# Fitting a minibinder to a head decoration protein

The starting design is a helical minibinder of 67 residues, resting mainly on loops of a head decoration protein from Gammaproteobacteria. All structures and binding effects described here come from computation, not experiment.

Target sequence: MTASSSVTTFSPDNLIAGHTPPIANDTGTLITGQNLARGAVLGRIAASGKLNLCVNTAVDGSDVPVGILVEAIDASAADKICQLYVGGCFHSDELVWDATFNTDPEKVAAFDGTPIVLR

Starting binder: MSDEDLLMIVAMLQDVKDDDPKLAAEMKKLNRFNRRNKDPATSREITYTITTMYTEYRAAREAAALQ

Backbone model:
């Protein structure tokens, strides 16, 4: 392992856009096979109640967003407990979407009726 | 909509999706609205519409298989 000099890279976390509506957190189980970054938009599989990346074309119920992943989680080999935002104000361009969501109106409409607001 | 109705509709979508993806997409659009809808009477009507679409699909599929 090569020792490196200290790296003082500060990339501001711009995911949270404000405090209205207030941030609300929940926990869930990220299903085996997922490896997701902070800000990933999550859906819920109807049969198991487990979370995965929300895929617009999914037919298992996870095509409707239920939250935004708080912290990067690697569930490649096993289910993992994760935290998700279920309410709050977030920067739309900081979210991580599956490629099946192609337009900004489609992304905003996906959160209609939830306590999550995108800016 | 109830969890039971959601599971039923998901099972229907799984059955349709590879054979008639356009129909599956139409059923999904109705169900997506239903996932956020808070009026039970409206939810029941949408669920009825989706199940009717599925019943007609199954009847047509079964008729085609007899030919």
């Amino acid at each position: 392992m090569t020792a490196s000099s200290s790296v003082t890279t500060f990339s501001p976390d711009n995911l949270i856009a404000g405090h209205t509506p207030p941030i609300a957190n929940d926990t869930g189980t990220l299903i085996t096979g997922q490896n997701l970054a902070r800000g990933a938009v999550l859906g819920r599989i109807a049969a198991s109640g487990k979370l995965n990346l929300c895929v617009n074309t999914a037919v298992d119920g996870s095509d409707v967003p239920v939250g935004i992943l708080v912290e990067a989680i690697d569930a490649s080999a096993a289910d993992k407990i994760c935290q998700l935002y279920v309410g709050g104000c977030f920067h739309s361009d900081e979210l991580v979407w599956d490629a099946t969501f192609n337009t900004d109106p489609e992304k905003v409409a996906a959160f209609d009726g939830t306590p999550i607001v995108l800016r | 909509m109830s969890d039971e109705d959601l599971l039923m509709i998901v099972a229907m979508l799984q059955d349709v999706k590879d054979d008639d993806p356009k129909l599956a997409a139409e059923m999904k659009k109705l169900n997506r609205f239903n996932r956020r809808n808070k009026d039970p009477a409206t939810s029941r009507e949408i669920t009825y519409t989706i199940t009717t679409m599925y019943t007609e699909y199954r009847a047509a599929r079964e008729a085609a298989a007899l030919q």

The binder's first helix lies against target Ala46, Ala47, Val59 and Asp60. Its second helix offers Lys28, Arg32 and Arg35 to the target's acidic Asp63, while binder Arg36 reaches the target backbone around Ala110. Each mutant is built on the template, the best design so far, and compared with it.

## 1. Position 3

Binder Asp3, in the first helix, has no steady target contact. What does p.Asp3Arg do?

It outperforms the starting design in silico and becomes the template. Arg3 hydrogen-bonds to the backbone of target Ala46 and Ala47, probably because it has the reach and the donor groups that aspartate lacks.

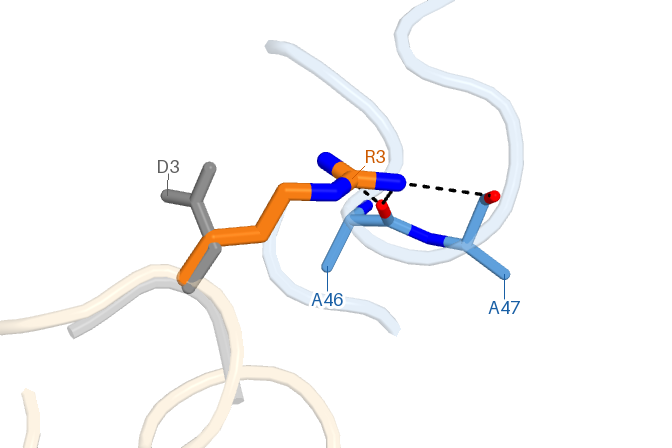
The p.Asp3Arg site beside target Ala46 and Ala47, with the old side chain gray, the new one orange and target residues blue. The close-ups each come from a single predicted structure, whose polar contacts are dashed; a bond that most other predictions lack is treated as absent in the text.

## 2. Positions 7, 10 and 16

In the same helix, Leu7 rests on target Ala46 and Ala47, Val10 meets target Asp60, and Val16 has no lasting contact. How does p.Leu7Asp/p.Val10Ala/p.Val16Leu fare?

By the model, it is far less likely to bind, and no reliable pose emerges. Pressing a charge against two alanines is a plausible cause, though the mutations are not separated.

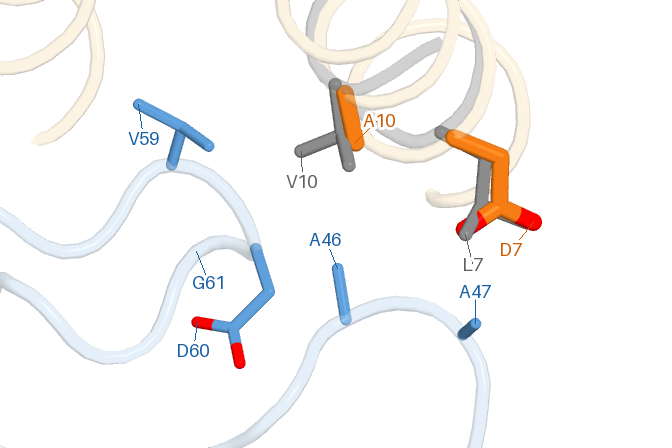
Mutations p.Leu7Asp and p.Val10Ala overlaid on the template's pose, near target Ala46, Ala47 and Asp60.

## 3. Position 22

Lys22, in the binder's second helix, makes no steady contact with the target. Does reversing its charge with p.Lys22Glu matter?

The mutation is predicted to be neutral, and the template stays. Glu22 also lacks a partner, which likely explains the indifference.

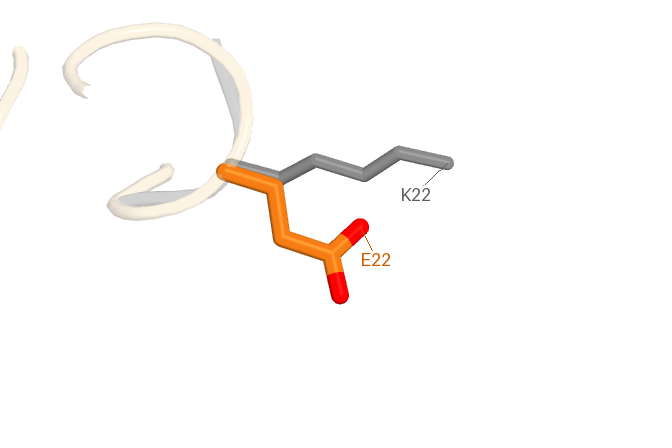
The p.Lys22Glu site, with no target residue near enough to draw.

## 4. Position 32

Binder Arg32 hydrogen-bonds to target Asn56, forms a salt bridge with Asp63 and leans on Val64. What follows from p.Arg32Lys?

The mutant is about level by the score and is not kept. Lys32 retains the bonds to target Asn56 and moves its salt bridge to Glu106, so either basic side chain seems to serve.

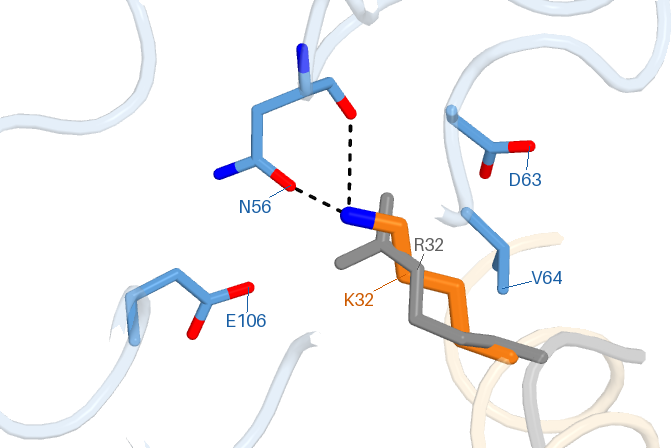
The p.Arg32Lys site among target Asn56, Asp63, Val64 and Glu106.

## 5. Positions 10, 28 and 36

Binder Val10 touches target Asp60, Lys28 bonds to target Asn56, Ala58 and Asp63, and Arg36 bonds to the target backbone at Pro65, Ala110 and Asp112. Where does p.Val10Ile/p.Lys28Arg/p.Arg36Gln land?

It matches the template in silico without replacing it. Ile10 still meets target Asp60, Arg28 keeps the salt bridge to target Asp63, and Gln36 hydrogen-bonds to the backbone of target Ala109 and Ala110. Each newcomer apparently does much the same job.

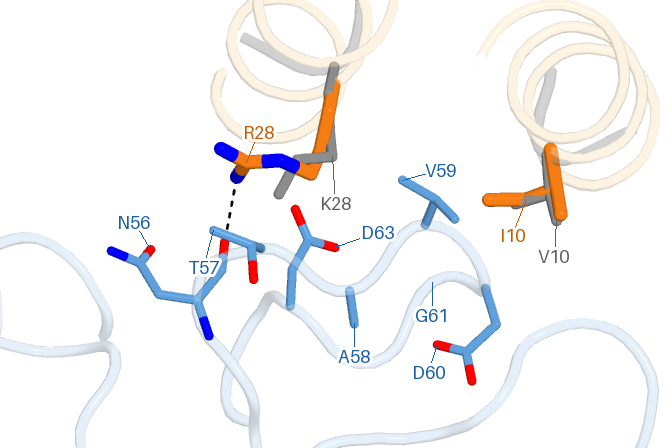
Mutations p.Lys28Arg and p.Val10Ile along the target loop from Asn56 to Asp63.

## 6. Positions 7 and 13

Binder Leu7 covers target Ala46 and Ala47, while Leu13 only grazes target Val59. What should we expect of p.Leu7Asn/p.Leu13Ile?

The pair is predicted to be strongly deleterious, leaving the binder's placement uncertain. Asparagine is uncharged, so the trouble may be polarity at position 7, although Ile13 could contribute.

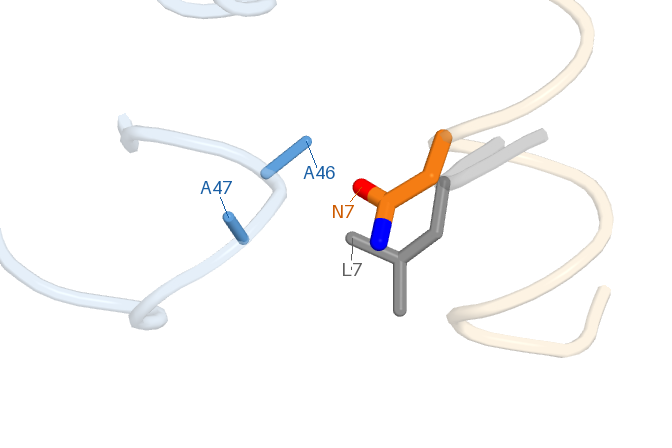
The p.Leu7Asn site facing target Ala46 and Ala47.

## 7. Position 32

The template's Arg32 engages target Asn56, Asp63 and Val64. How does an aromatic ring, p.Arg32Tyr, compare?

It is far inferior by the score. Tyr32 keeps contact with target Val64 and finds the backbone of Ala110, but loses Asn56 and Asp63. Since lysine works here, a flexible, positive side chain probably matters.

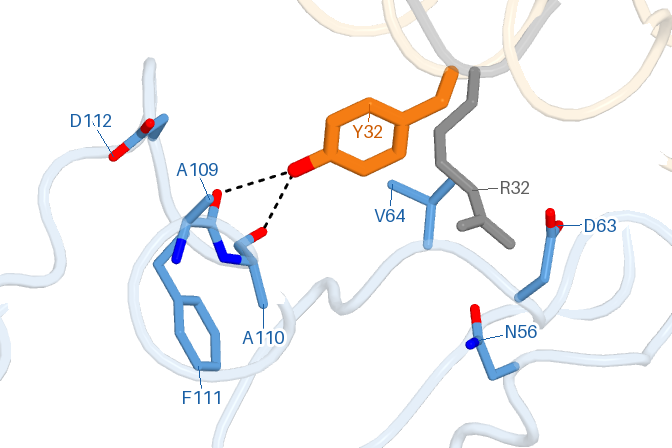
The p.Arg32Tyr site with target Asn56, Asp63, Val64 and Ala110.

## 8. Positions 14, 17 and 35

Binder Gln14 hydrogen-bonds to the backbone of target Val59, and Lys17 rests against that valine. Arg35 bonds to target Gly61, pairs with Asp63 and touches Val64. What comes of p.Gln14Gly/p.Lys17Ser/p.Arg35Leu?

The mutant underperforms badly in silico, with no dependable pose. Leucine cannot form Arg35's salt bridge, and glycine tends to loosen helices. Either could be responsible, as could the shorter Ser17.

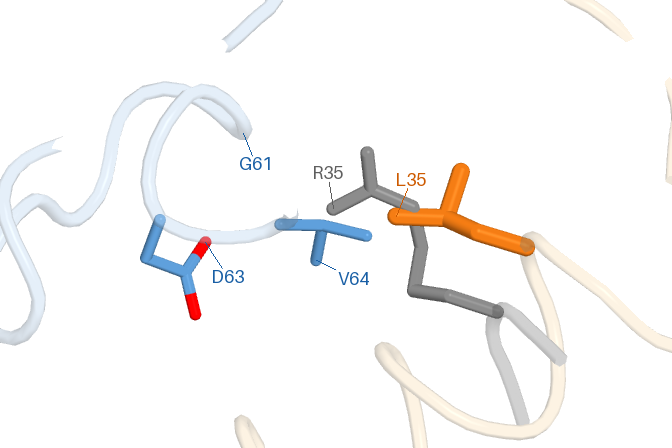
The p.Arg35Leu site beside target Gly61, Asp63 and Val64.

## 9. Positions 6, 32 and 35

Binder Leu6 sits on target Ala46, and Arg32 and Arg35 both pair with target Asp63. What is the effect of p.Leu6His/p.Arg32His/p.Arg35Asn?

Binding becomes much less likely, by the model, which cannot place the mutant confidently. Removing two positive charges from around the aspartate is a reasonable explanation, though His6 may share the blame.

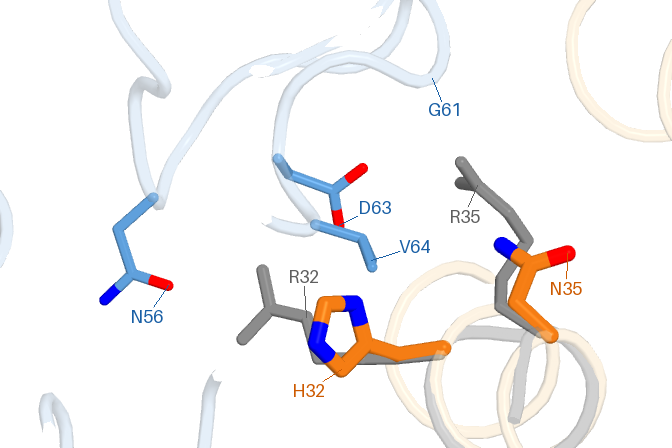
Mutations p.Arg32His and p.Arg35Asn overlaid on the template's pose, near target Asn56, Gly61, Asp63 and Val64.

## 10. Positions 13, 35 and 36

Binder Leu13 brushes target Val59, Arg35 holds target Gly61 and Asp63, and Arg36 bonds to the target backbone around Ala110. How does p.Leu13Lys/p.Arg35Lys/p.Arg36Tyr do?

It is predicted to be severely deleterious, and its pose is unresolved. Keeping a positive charge at 35 is not enough in this combination. Arginine's branched tip may matter, or Lys13 or the bulky Tyr36 may fit poorly.

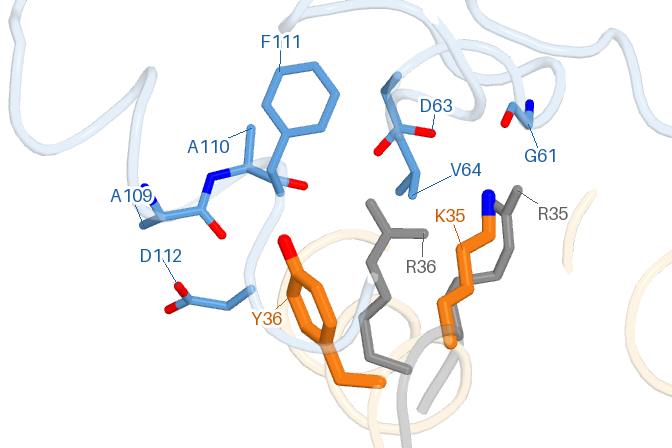
Mutations p.Arg36Tyr and p.Arg35Lys overlaid on the template's pose, near target Asp63, Val64, Ala110 and Asp112.

## 11. Positions 17 and 28

Binder Lys17 touches target Val59. Lys28 hydrogen-bonds to the backbone of target Asn56 and Ala58 and forms a salt bridge with Asp63. What happens with p.Lys17Glu/p.Lys28Leu?

The mutant is superior by the score and becomes the template. Glu17 still touches target Val59, now joined more firmly by binder Leu13, while Leu28 nestles against target Thr57, Ala58 and Asp63. Nonpolar packing may make up for the lost salt bridge, since two binder arginines remain to serve the aspartate, but neither mutation can claim the gain alone.

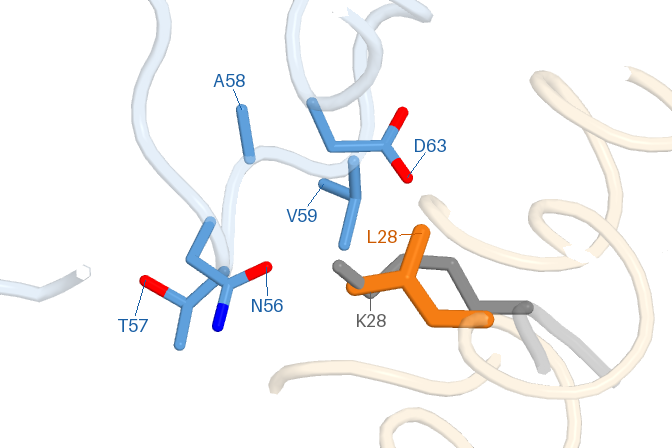
The p.Lys28Leu site against target Thr57, Ala58 and Asp63.

## 12. Position 3

Binder Arg3 now hydrogen-bonds to the backbone of target Ala46. Does p.Arg3His change things?

The mutant is about as likely to bind, by the model, so Arg3 stays. His3 lies against target Ala46, suggesting that packing can stand in for the hydrogen bond.

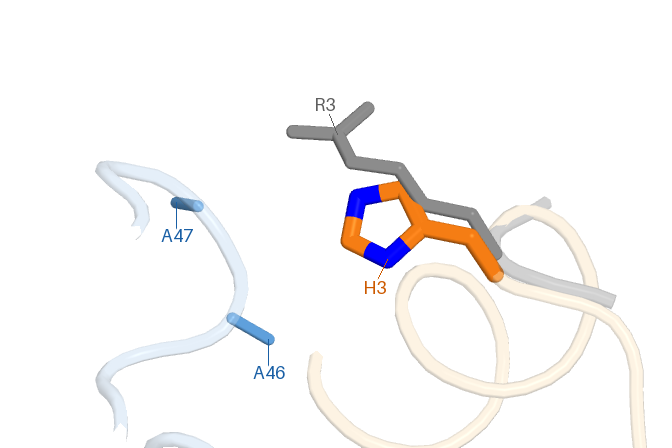
The p.Arg3His site beside target Ala46 and Ala47.

## 13. Positions 7, 14 and 28

Binder Leu7 contacts target Ala46 and Ala47, Gln14 holds target Val59, and Leu28 lies on target Thr57, Ala58 and Asp63. What about p.Leu7Asp/p.Gln14Lys/p.Leu28Arg?

This mutant falls far below the template in silico and has no trustworthy pose. Arg28 was tolerated earlier, so suspicion falls more on Lys14 and especially Asp7, which also appears in mutant 2.

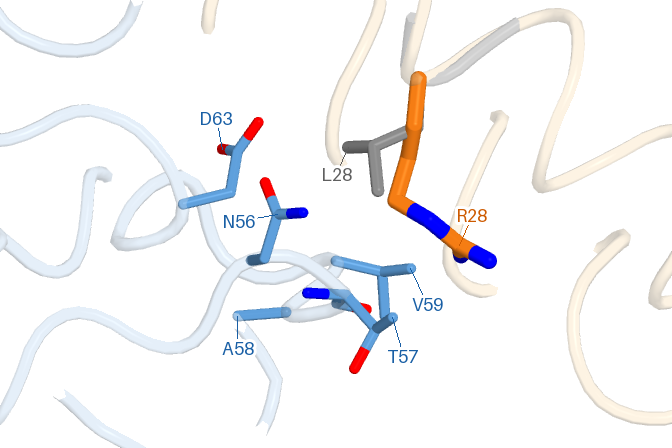
Mutation p.Leu28Arg overlaid on the template's pose, near target Thr57, Ala58 and Asp63.

## 14. Position 6

Binder Leu6 rests against target Ala46. What does the larger ring of p.Leu6Trp bring?

The mutation is predicted to be deleterious. Trp6 reaches target Gly61 as well as Ala46, but binder Arg35 loses its packing on Gly61 and binder Lys38 its packing on target Gly113. The ring may crowd the interface.

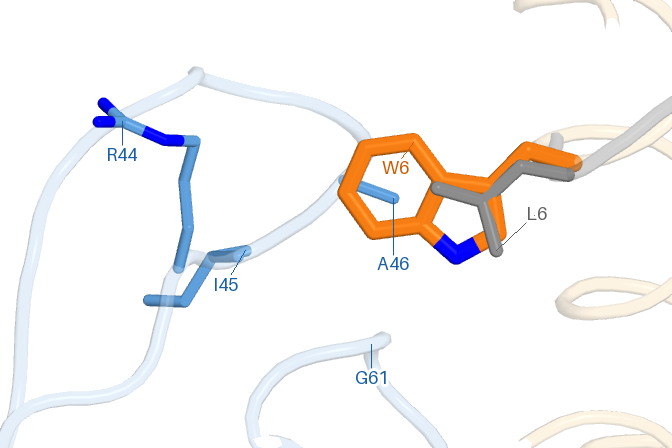
The p.Leu6Trp site among target Arg44, Ile45, Ala46 and Gly61.

## 15. Positions 22, 32 and 46

Binder Arg32 now bonds to target Asn56 and pairs with both Asp63 and Glu106. Neither Lys22 nor the binder's third-helix Ile46 has a steady contact. How does p.Lys22Glu/p.Arg32Lys/p.Ile46Leu compare?

It outperforms the template in silico and takes its place. Lys32 bonds to both backbone and side chain of target Asn56 and Asp63, while Glu22 and Leu46 stay off the interface. The first two mutations were each neutral on an earlier template, so the gain may reflect the new context or helix packing by Leu46. The contacts do not settle it.

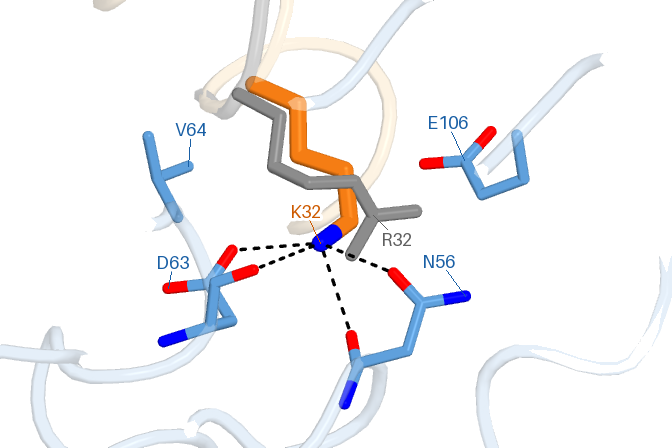
The p.Arg32Lys site with target Asn56, Asp63, Val64 and Glu106.

## 16. Positions 14, 36 and 38

Binder Gln14 holds target Val59. Arg36 now pairs with target Glu106 and bonds to the backbone of Ala109, and Lys38, in a binder loop, bonds to target Gly113. What results from p.Gln14Asp/p.Arg36Ser/p.Lys38Met?

By the score, it is greatly inferior. Asp14 and Met38 lose steady contact, and Ser36 merely touches target Asp112. Losing polar bonds at three sites probably adds up.

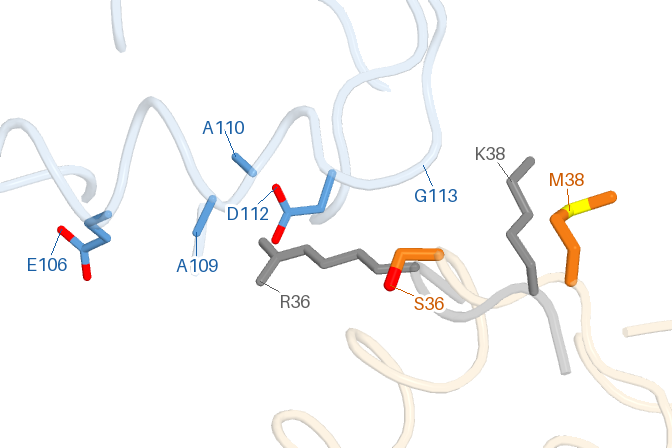
Mutations p.Arg36Ser and p.Lys38Met near target Glu106, Ala109, Asp112 and Gly113.

## 17. Positions 6 and 36

Binder Leu6 contacts target Ala46, and Arg36 engages target Glu106, Ala109 and Asp112. How does p.Leu6Thr/p.Arg36Met turn out?

The model finds it far less likely to bind. Thr6 hardly reaches target Ala46, and Met36 only skims the surface. Methionine lacks the donor groups that arginine and glutamine share, a likely cost, though the shorter Thr6 may matter too.

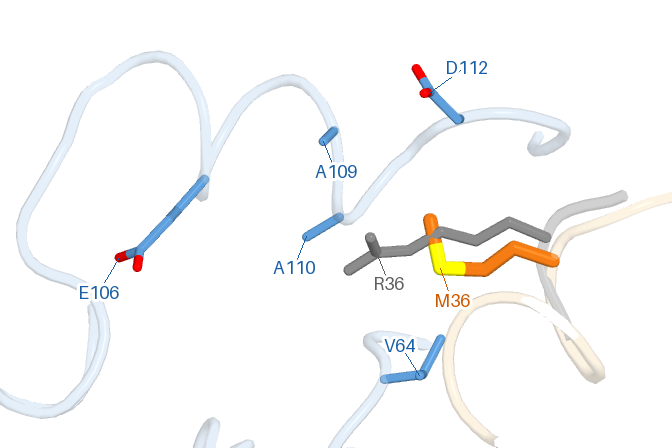
The p.Arg36Met site among target Val64, Glu106, Ala109, Ala110 and Asp112.

## What the target favors

The best design is mutant 15, carrying p.Asp3Arg/p.Lys17Glu/p.Lys22Glu/p.Lys28Leu/p.Arg32Lys/p.Ile46Leu. It is far superior to the start by the score, and its interface is predicted with confidence.

Final binder: MSREDLLMIVAMLQDVEDDDPELAAEMLKLNKFNRRNKDPATSRELTYTITTMYTEYRAAREAAALQ

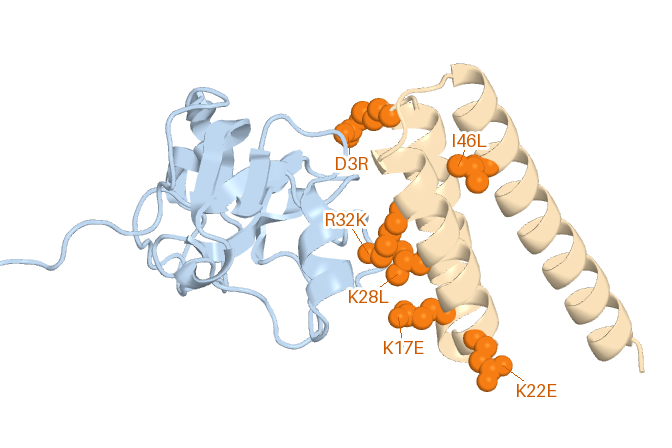
The final complex, with the target pale blue, the binder pale orange and side chains that differ from the start as orange spheres.

Along the binder's first helix, the predictions favor leucines at 6 and 7 against target Ala46 and Ala47, with arginine or histidine at 3. Valine or isoleucine at 10 meets target Asp60, while Leu13, Gln14 and Glu17 surround target Val59.

On the second helix, they favor lysine or arginine at 32 and arginine at 35 around target Asp63, with room for leucine at 28. Position 36 suits a long hydrogen-bond donor near target Ala109, and binder Lys38 adds a bond to target Gly113.

The clearest things to avoid, each tested alone, are tyrosine at 32 and tryptophan at 6. The predictions also discourage polar residues at 7, replacing Gln14 or Arg35, and serine, methionine or tyrosine at 36, though those warnings rest on combined mutations.